Target, a carrier domain-containing protein from Actinopolyspora erythraea: MPPEPVEDATPGPMAGQDRESLEREIISLYANELDYPEEIVTADADLEADLGMESMERTDLFLQVAEKYDITEQVKGMEVRNYPTIGDIAALVAEHVT

Starting binder, a nanobody numbered sequentially along the chain: QVQLQESGGGLVQAGGSLRLSCAKSGRTRGVSNMGWFRQAPGKEREFVAAIRLSDGSTNYADSVKGRFTILRDKGMNTAYLQMNSLEPEDTAVYYCAAIYYLETSGVEIPFWGQGTQVTVSS

The predicted pose of the binder on its target:
Amino acid sequence: MPPEPVEDATPGPMAGQDRESLEREIISLYANELDYPEEIVTADADLEADLGMESMERTDLFLQVAEKYDITEQVKGMEVRNYPTIGDIAALVAEHVT
Amino acid sequence: QVQLQESGGGLVQAGGSLRLSCAKSGRTRGVSNMGWFRQAPGKEREFVAAIRLSDGSTNYADSVKGRFTILRDKGMNTAYLQMNSLEPEDTAVYYCAAIYYLETSGVEIPFWGQGTQVTVSS
């Protein structure tokens, strides 16, 4: 039984923290696989235009992320081009791991 | 992380020439430009020259145009700064920069070397 809410005594930053932690993990995965400094691989960087990823490379890393977070079935049929940034991918992952 | 190693600095008399080199290594994927900046004692770091690695196009500060030439090797891992007709005002620490350009935001993110001293005596 949750305790009676004391106004924002348990603020819902858990999703925000989970999102930030998840985003950092995915950034590190992409930076490592692409051989980029992490400073360049930001959540807002475009995987194709900014990071130079080709279609096959984007698909391969997308599938690696899906496998890492055990969401392969949940994202089956989704098109990688609809998730042009790491931020978009992290949001997608967060929707399916909660 | 991209790593930059400058070399070629030293003492040279006015009117002389010097060639600086900068090699990038480590995580070098995505570096779009290499360039040189300099900082004289008590002054802010200022742009000197840059070269785009993909097509070799160059850009120079007005103060060095016609005297300095930036070049790249065919492997695109090394940039050179040929400095001719050196003046005492060129005395500074010269910093190599590896520059990432994020097209969608227009943001440039520079990574710096440790610098090499160039001293021009009169």

The structures and the outcomes described here all come from a structure prediction model; no assay has measured any of them.

## Mutant 1: Arg27→Phe/Leu102→Tyr

The mutant bearing Arg27→Phe/Leu102→Tyr is predicted to stick to the target worse than the starting design, which stays the current lead. Arg27, in CDR1, forms a salt bridge with the target's Asp35, hydrogen bonds to Asn32 and the backbone of Tyr36, and contacts Asp35 and Tyr36. Leu102, in CDR3, rests against Asp50. The mutant's own contacts cannot be read reliably. Phe27 has no charge to offer Asp35, a plausible part of the loss, though the two substitutions are not separated.

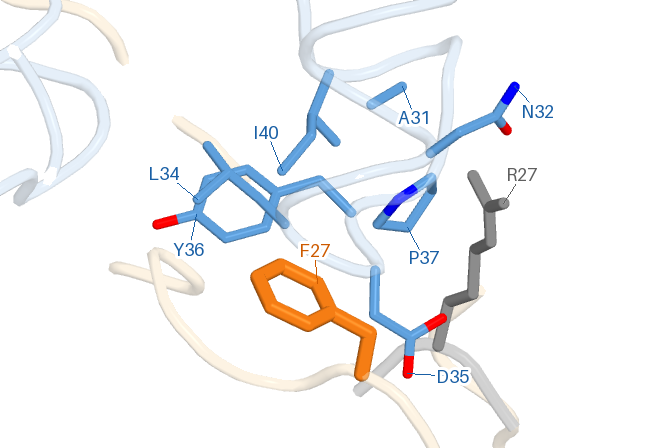
The binder's Arg27 (gray) and its replacement Phe27 (orange) near the target's Asn32, Asp35 and Tyr36 (blue). Here and below, any dashes link polar atoms that lie close in one sampled model; a bond that most other predictions lack is treated as absent in the text.

## Mutant 2: Tyr100→Phe/Leu102→Ile

Tyr100→Phe/Leu102→Ile likely makes the binder a looser one than the current lead, so neither substitution is kept. Both positions are in CDR3: Tyr100 lies against the target's Pro37 and Ile40, and Leu102 against Asp50. The model gives no dependable placement for the new side chains. Phe100 keeps the aromatic ring but drops the hydroxyl, while Ile102 is merely a reshaped Leu; which of them does the harm is unresolved.

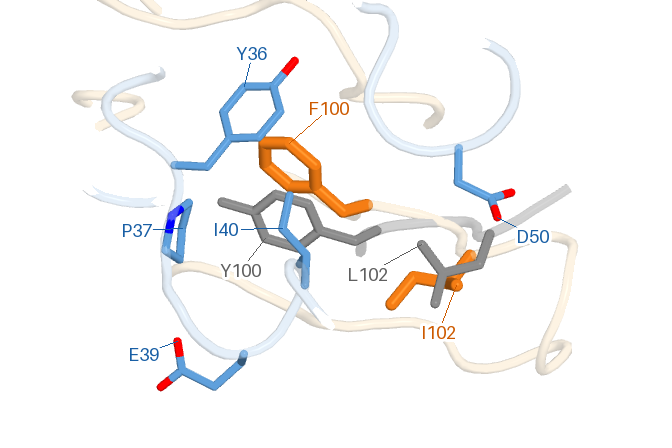
Tyr100→Phe and Leu102→Ile in the binder, with the target's Pro37, Ile40 and Asp50.

## Mutant 3: Arg29→Lys

With Arg29→Lys in place, the target is expected to be engaged worse than by the current lead, which is retained. Arg29, in CDR1, touches the target's Leu34 and Tyr36 and forms a salt bridge with Glu57. How Lys29 sits is uncertain. Since Lys is also positively charged, matching the charge alone does not appear to be enough for this swap.

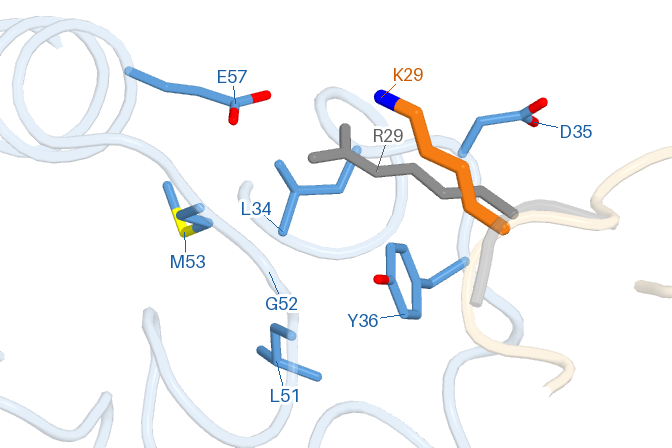
Arg29→Lys in the binder, laid onto the earlier design's pose, near the target's Leu34, Tyr36 and Glu57.

## Mutant 4: Arg27→Phe/Thr104→Lys

The mutant with Arg27→Phe/Thr104→Lys should, by prediction, bind the target less avidly than the current lead, which does not change. Arg27 has the same Asp35, Asn32 and Tyr36 contacts as before. Thr104, in CDR3, hydrogen bonds to the target's Asp50 through both backbone and side chain. The mutant's interface is not resolved with confidence. Lys104 would bring a positive charge towards Asp50, but any benefit is not enough to rescue the pair.

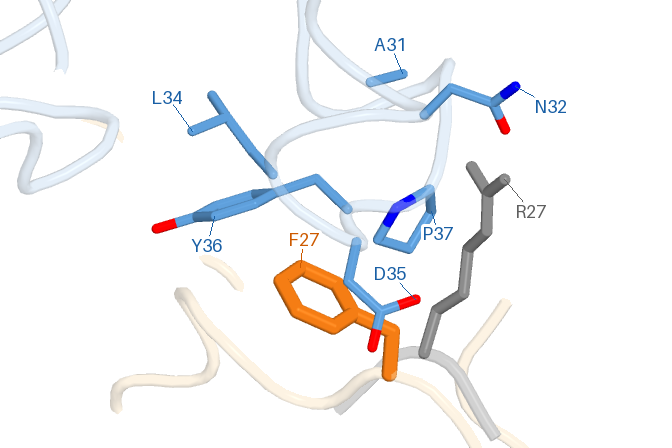
Arg27→Phe in the binder, laid onto the earlier design's pose, near the target's Asn32, Asp35 and Tyr36.

## Mutant 5: Arg29→His/Glu103→Asp

The mutant bearing Arg29→His/Glu103→Asp is predicted to stick to the target worse than the current lead, and is dropped. Arg29 pairs with the target's Glu57; Glu103, in CDR3, contributes a backbone hydrogen bond to Asp50. Neither new residue can be placed reliably. His is less firmly charged than Arg, which may weaken the pairing with Glu57, while Asp103 keeps a negative charge close to Asp50. Their effects remain entangled.

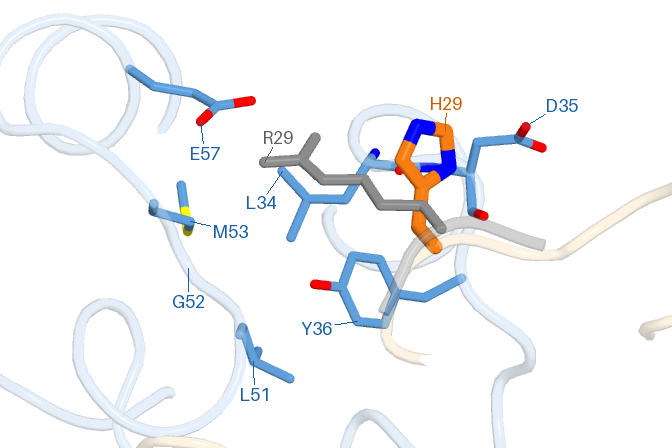
Arg29→His in the binder, laid onto the earlier design's pose, near the target's Leu34, Tyr36 and Glu57.

## Mutant 6: Glu103→Pro/Phe111→Ile

Glu103→Pro/Phe111→Ile likely makes the binder a tighter one than the current lead, and both substitutions are carried forward. Pro103 gives up the backbone hydrogen bond to the target's Asp50 but rests against that residue. Ile111, also in CDR3, keeps Phe111's contacts with Pro37 and Glu39 and loses the one with Ile40. Elsewhere, Arg27 loses its salt bridge with Asp35. The contact tally does not explain the gain; removing Glu103's negative charge from beside Asp50 may contribute.

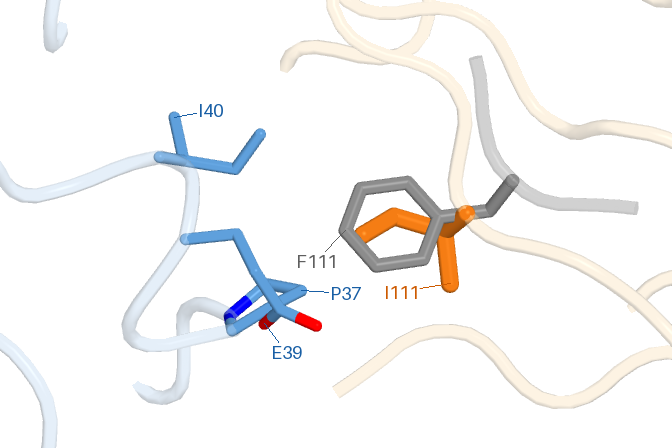
Phe111→Ile in the binder, with the target's Pro37, Glu39 and Ile40.

## Mutant 7: Arg29→Pro/Tyr100→Leu

With Arg29→Pro/Tyr100→Leu in place, the target is expected to be engaged far worse than by the current lead, which stands. In that lead, Arg29 touches the target's Tyr36, hydrogen bonds to the backbone of Gly52 and pairs with Glu57, while Tyr100 covers Pro37 and Ile40. The mutant's contacts are unclear. Pro29 cannot supply the charge, and Leu100 has no aromatic ring; either loss could matter.

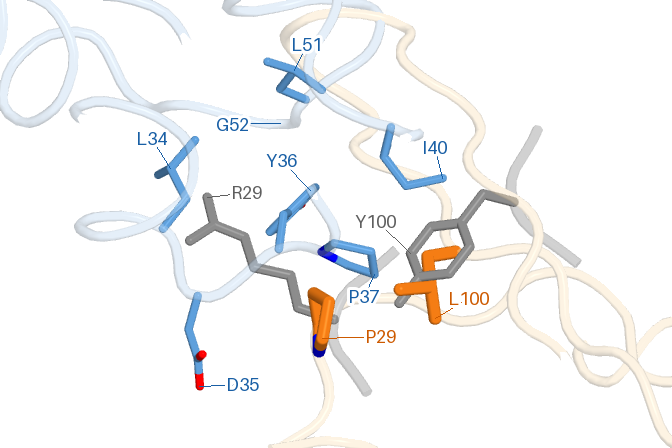
Arg29→Pro and Tyr100→Leu in the binder, laid onto the earlier design's pose, near the target's Tyr36, Pro37, Ile40 and Gly52.

## Mutant 8: Ile111→Val

The mutant with Ile111→Val should, by prediction, bind the target less avidly than the current lead, so Ile111 stays. Val111 still meets the target's Pro37 but no longer reaches Glu39. Thr104 gains a contact with Asp50, evidently without making up the difference. Here a single substitution is tested alone, and the likely reason is simple: Val is smaller than Ile and covers less of the surface.

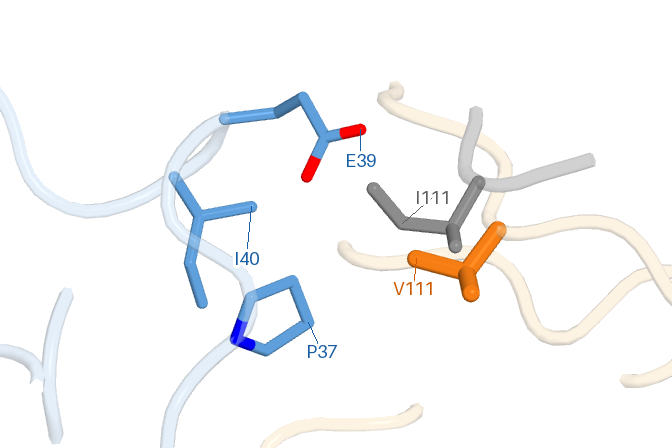
Ile111→Val in the binder, with the target's Pro37, Glu39 and Ile40.

## Mutant 9: Gly30→Val/Tyr100→Gln

The mutant bearing Gly30→Val/Tyr100→Gln is predicted to stick to the target far worse than the current lead, and is set aside. Gly30, in CDR1, has only a marginal contact with the target's Tyr36, whereas Tyr100 covers Pro37 and Ile40. No trustworthy arrangement emerges for the mutant. Gln100 replaces an aromatic ring with a polar chain, a poor match for Pro37 and Ile40, though Val30 may share the blame.

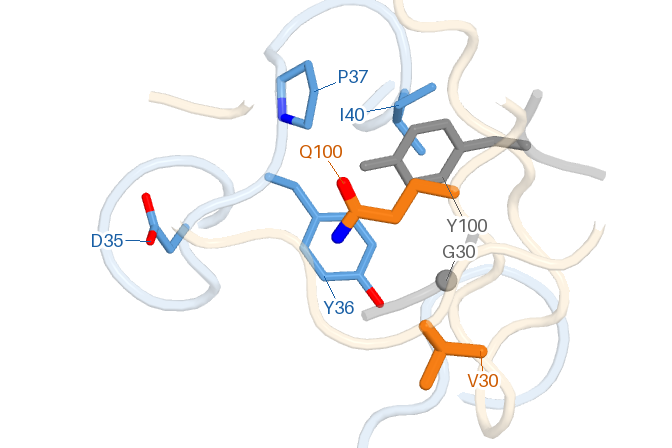
Gly30→Val and Tyr100→Gln in the binder, laid onto the earlier design's pose, near the target's Tyr36, Pro37 and Ile40.

## Mutant 10: Thr104→Ser/Ile109→Asp

Thr104→Ser/Ile109→Asp likely makes the binder a much looser one than the current lead, which is kept. Thr104 hydrogen bonds to the target's Asp50 through backbone and side chain; Ile109, in CDR3, sits against Ile40. The new contacts are not defined with confidence. Ser104 retains a hydroxyl, so the more suspect change is Asp109, which sets a charge against a hydrophobic residue. That remains an inference from a pair.

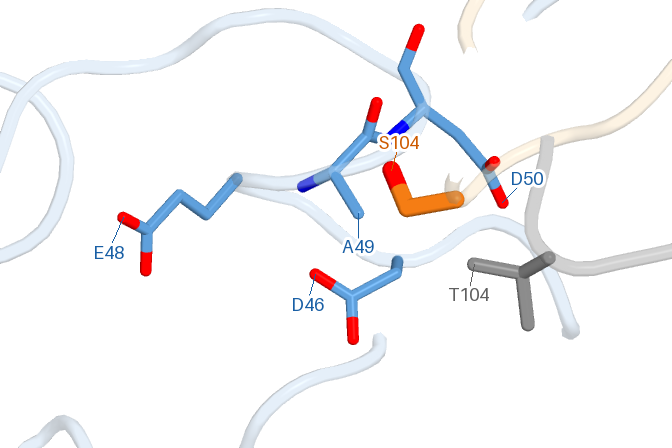
Thr104→Ser in the binder, laid onto the earlier design's pose, near the target's Asp46 and Asp50.

## Mutant 11: Pro103→Ala/Ile109→Phe

With Pro103→Ala/Ile109→Phe in place, the target is expected to be engaged worse than by the current lead, which is unchanged. Pro103 rests against the target's Asp50 and Ile109 against Ile40. The replacements have no reliable placement. Phe109 is still hydrophobic, so hydrophobicity alone does not secure this position; its larger size may be awkward, or the smaller Ala103 may be at fault.

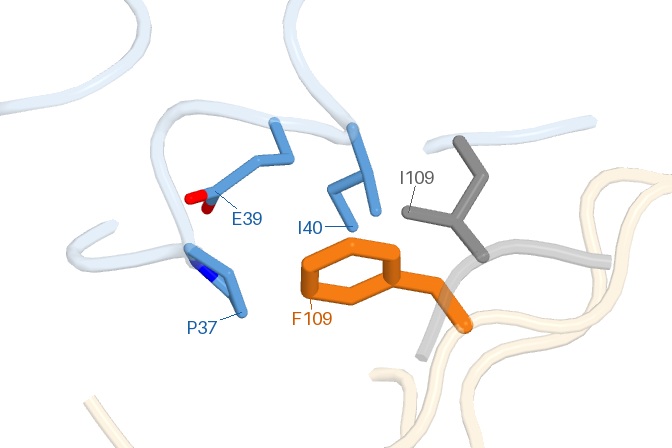
Ile109→Phe in the binder, with the target's Pro37, Glu39 and Ile40.

## Mutant 12: Leu102→Phe

The mutant with Leu102→Phe should, by prediction, bind the target more avidly than the current lead, and it takes over that role. Leu102 touches only the target's Asp50; Phe102 also meets Ile40, Ala45 and Leu51. Nearby, Thr104 gains contacts with Asp46 and Asp50, and Ile111 gains one with Ile40. The larger aromatic side chain probably helps by covering more of this largely hydrophobic patch.

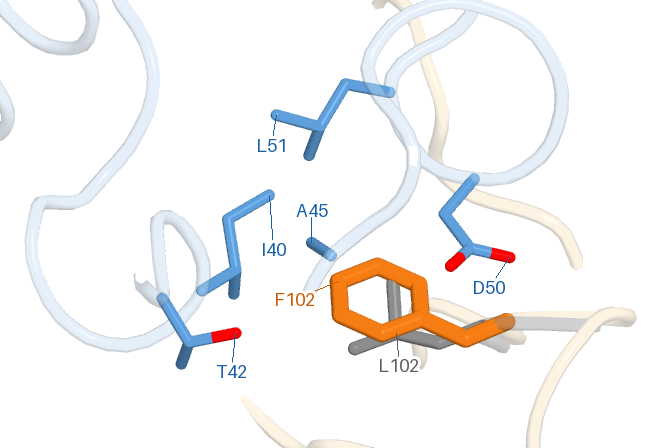
Leu102→Phe in the binder, with the target's Ile40, Ala45, Asp50 and Leu51.

## Mutant 13: Phe102→Leu/Ile111→Phe

The mutant bearing Phe102→Leu/Ile111→Phe is predicted to stick to the target worse than the current lead, so Phe102 and Ile111 remain. Leu102 retreats to the target's Asp50 alone, and Phe111 keeps Pro37 and Glu39 but misses Ile40. Arg27 gains a backbone hydrogen bond to Asp35 and Tyr100 a contact with Tyr36, while Arg29 loses its hydrogen bond to Tyr36. Reduced hydrophobic coverage at 102 is a likely contributor.

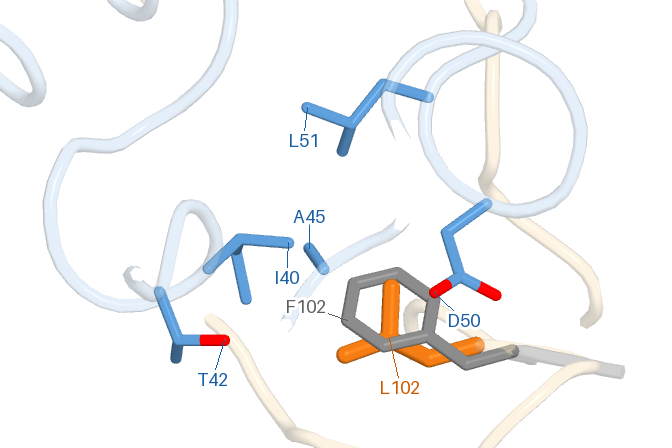
Phe102→Leu in the binder, with the target's Ile40, Ala45, Asp50 and Leu51.

## Mutant 14: Arg27→Lys

Arg27→Lys likely makes the binder a looser one than the current lead, in which Arg27 stays. There, Arg27 hydrogen bonds to the backbone of the target's Leu34 and touches Asp35. Lys27 keeps the Asp35 contact and the positive charge but loses the hydrogen bond, a reasonable explanation for the poorer result.

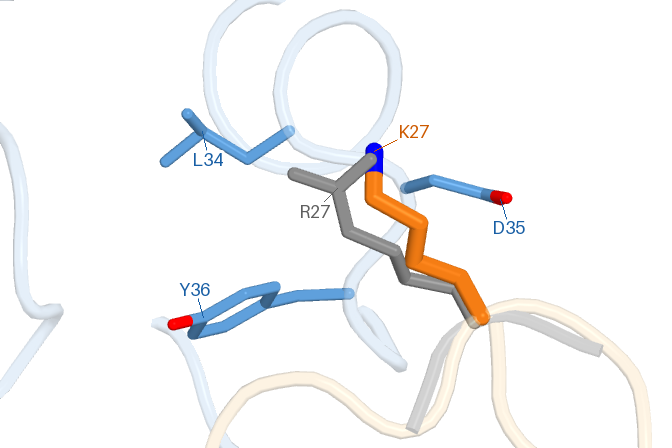
Arg27→Lys in the binder, with the target's Leu34, Asp35 and Tyr36.

## Mutant 15: Tyr100→Leu

With Tyr100→Leu in place, the target is expected to be engaged far worse than by the current lead, which persists. Tyr100 sits against the target's Pro37 and Ile40; where Leu100 goes is uncertain. This time the substitution stands alone, so the large loss belongs to it. Leu is hydrophobic too, which suggests that the aromatic ring, the hydroxyl or both matter here.

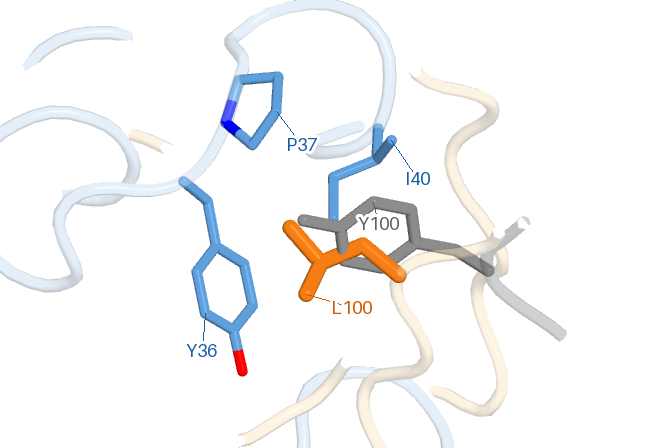
Tyr100→Leu in the binder, laid onto the earlier design's pose, near the target's Tyr36, Pro37 and Ile40.

## Mutant 16: Phe102→Ile/Pro103→Arg

The mutant with Phe102→Ile/Pro103→Arg should, by prediction, bind the target far less avidly than the current lead, and goes no further. Phe102 spans the target's Ile40, Ala45, Asp50 and Leu51, and Pro103 adds contact with Asp50. The mutant's interface is poorly defined. Ile102 loses the broad ring, while Arg103's positive charge near Asp50 brings no visible rescue.

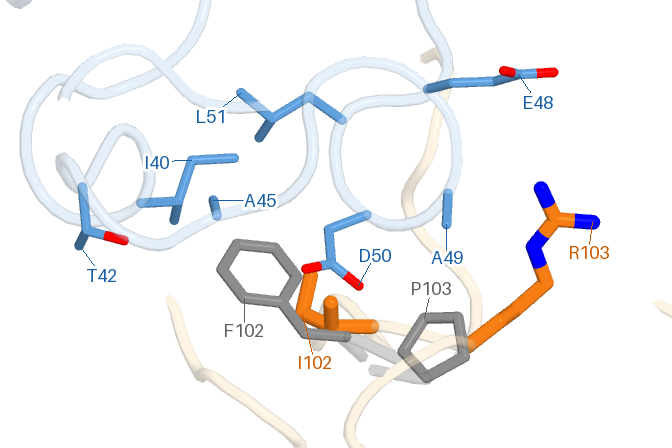
Phe102→Ile and Pro103→Arg in the binder, laid onto the earlier design's pose, near the target's Ile40, Ala45, Asp50 and Leu51.

## Mutant 17: Tyr100→Glu

The mutant bearing Tyr100→Glu is predicted to stick to the target far worse than the current lead, which keeps Tyr100. The contacts at stake are again those with the target's Pro37 and Ile40, and Glu100 has no dependable placement. As the only change, it carries the whole loss. A negative charge is a poor partner for these nonpolar residues.

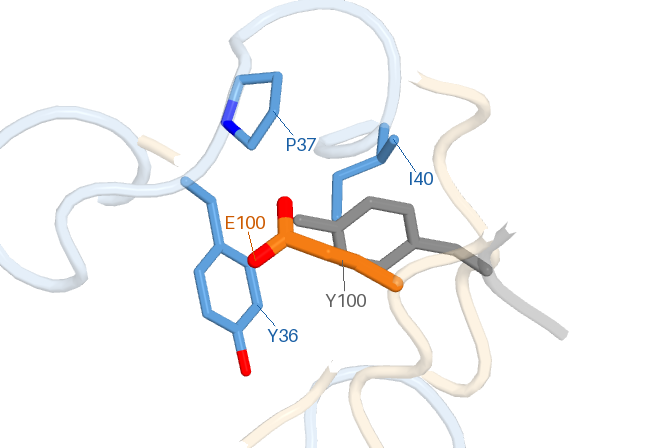
Tyr100→Glu in the binder, laid onto the earlier design's pose, near the target's Tyr36, Pro37 and Ile40.

## Mutant 18: Phe102→Tyr/Pro103→Thr

Phe102→Tyr/Pro103→Thr likely makes the binder a much looser one than the current lead, and neither substitution is adopted. Tyr102 keeps contact with the target's Ala45, Asp50 and Leu51 and swaps its packing on Ile40 for a hydrogen bond to that residue's backbone. Thr103 makes a backbone hydrogen bond to Asp50. With so much contact preserved, the interface does not account for the size of the drop.

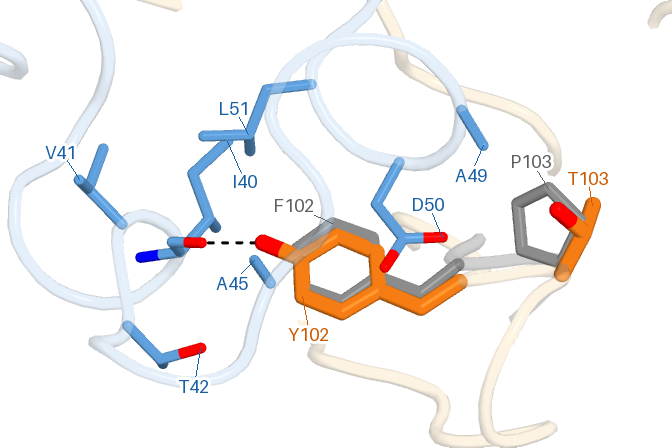
Phe102→Tyr and Pro103→Thr in the binder, with the target's Ile40, Ala45, Asp50 and Leu51.

## Mutant 19: Arg27→Lys/Arg29→Glu

With Arg27→Lys/Arg29→Glu in place, the target is expected to be engaged better than by the current lead, and both substitutions are carried forward. Lys27 keeps the hydrogen bond to the backbone of the target's Leu34 and the Asp35 contact, and adds Tyr36. Glu29 gives up Arg29's hydrogen bonds to Tyr36 and the Gly52 backbone and its salt bridge with Glu57, leaving a faint touch on Tyr36. The contacts do not explain the gain. Lys27 alone fares worse in the same lead, so the improvement depends on Glu29, by itself or together with Lys27.

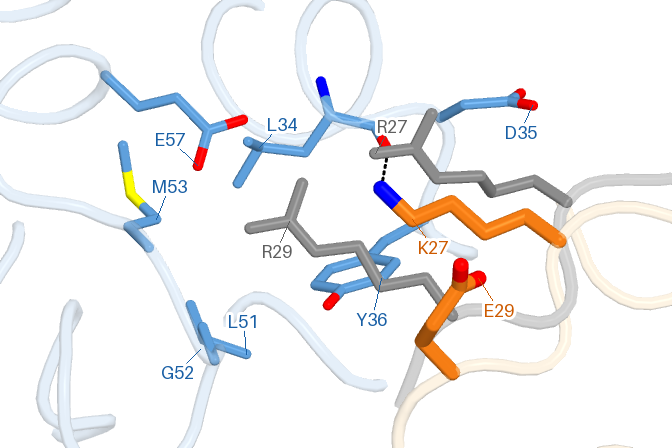
Arg27→Lys and Arg29→Glu in the binder, with the target's Leu34, Asp35, Tyr36, Gly52 and Glu57.

## The final design

This last mutant is the best overall, predicted to bind far better than the starting design, with a confidently modelled interface.

Final binder: QVQLQESGGGLVQAGGSLRLSCAKSGKTEGVSNMGWFRQAPGKEREFVAAIRLSDGSTNYADSVKGRFTILRDKGMNTAYLQMNSLEPEDTAVYYCAAIYYFPTSGVEIPIWGQGTQVTVSS

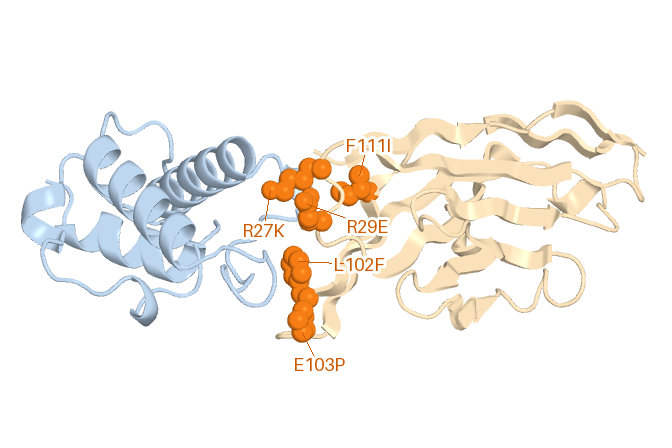
The whole final complex, with the target in pale blue, the binder in pale orange and the side chains that differ from the start as orange spheres.

## What this target wants from a binder

The predictions favor a CDR3 that covers the target's Pro37, Ile40, Ala45 and Leu51 with hydrophobic and aromatic side chains, while meeting Asp50 at the edge.

Tyr100 is the clearest position to protect: Leu and Glu each cost a great deal alone, and Phe and Gln fare poorly in pairs. At 102, Phe is favored over Leu; Tyr and Ile lose only in combinations, so their own effects are less certain. Ile111 is preferred to the smaller Val, while the case against Phe there rests on paired changes. Ile109 is best left alone, since Asp and Phe both appear in losing pairs.

Beside Asp50, Thr104 supplies hydrogen bonds, and the replacements tried, Lys and Ser, come only in losing pairs. Pro103 arrives in a winning pair, and no replacement for it has helped, but its separate contribution is unknown.

In CDR1, Lys27 is favored alongside Glu29, not with Arg29. Glu29 on its own is untested, and its benefit lacks a contact-based explanation. The predictions therefore advise against judging a substitution by its contact count alone, and against placing charged or polar side chains over Pro37 and Ile40.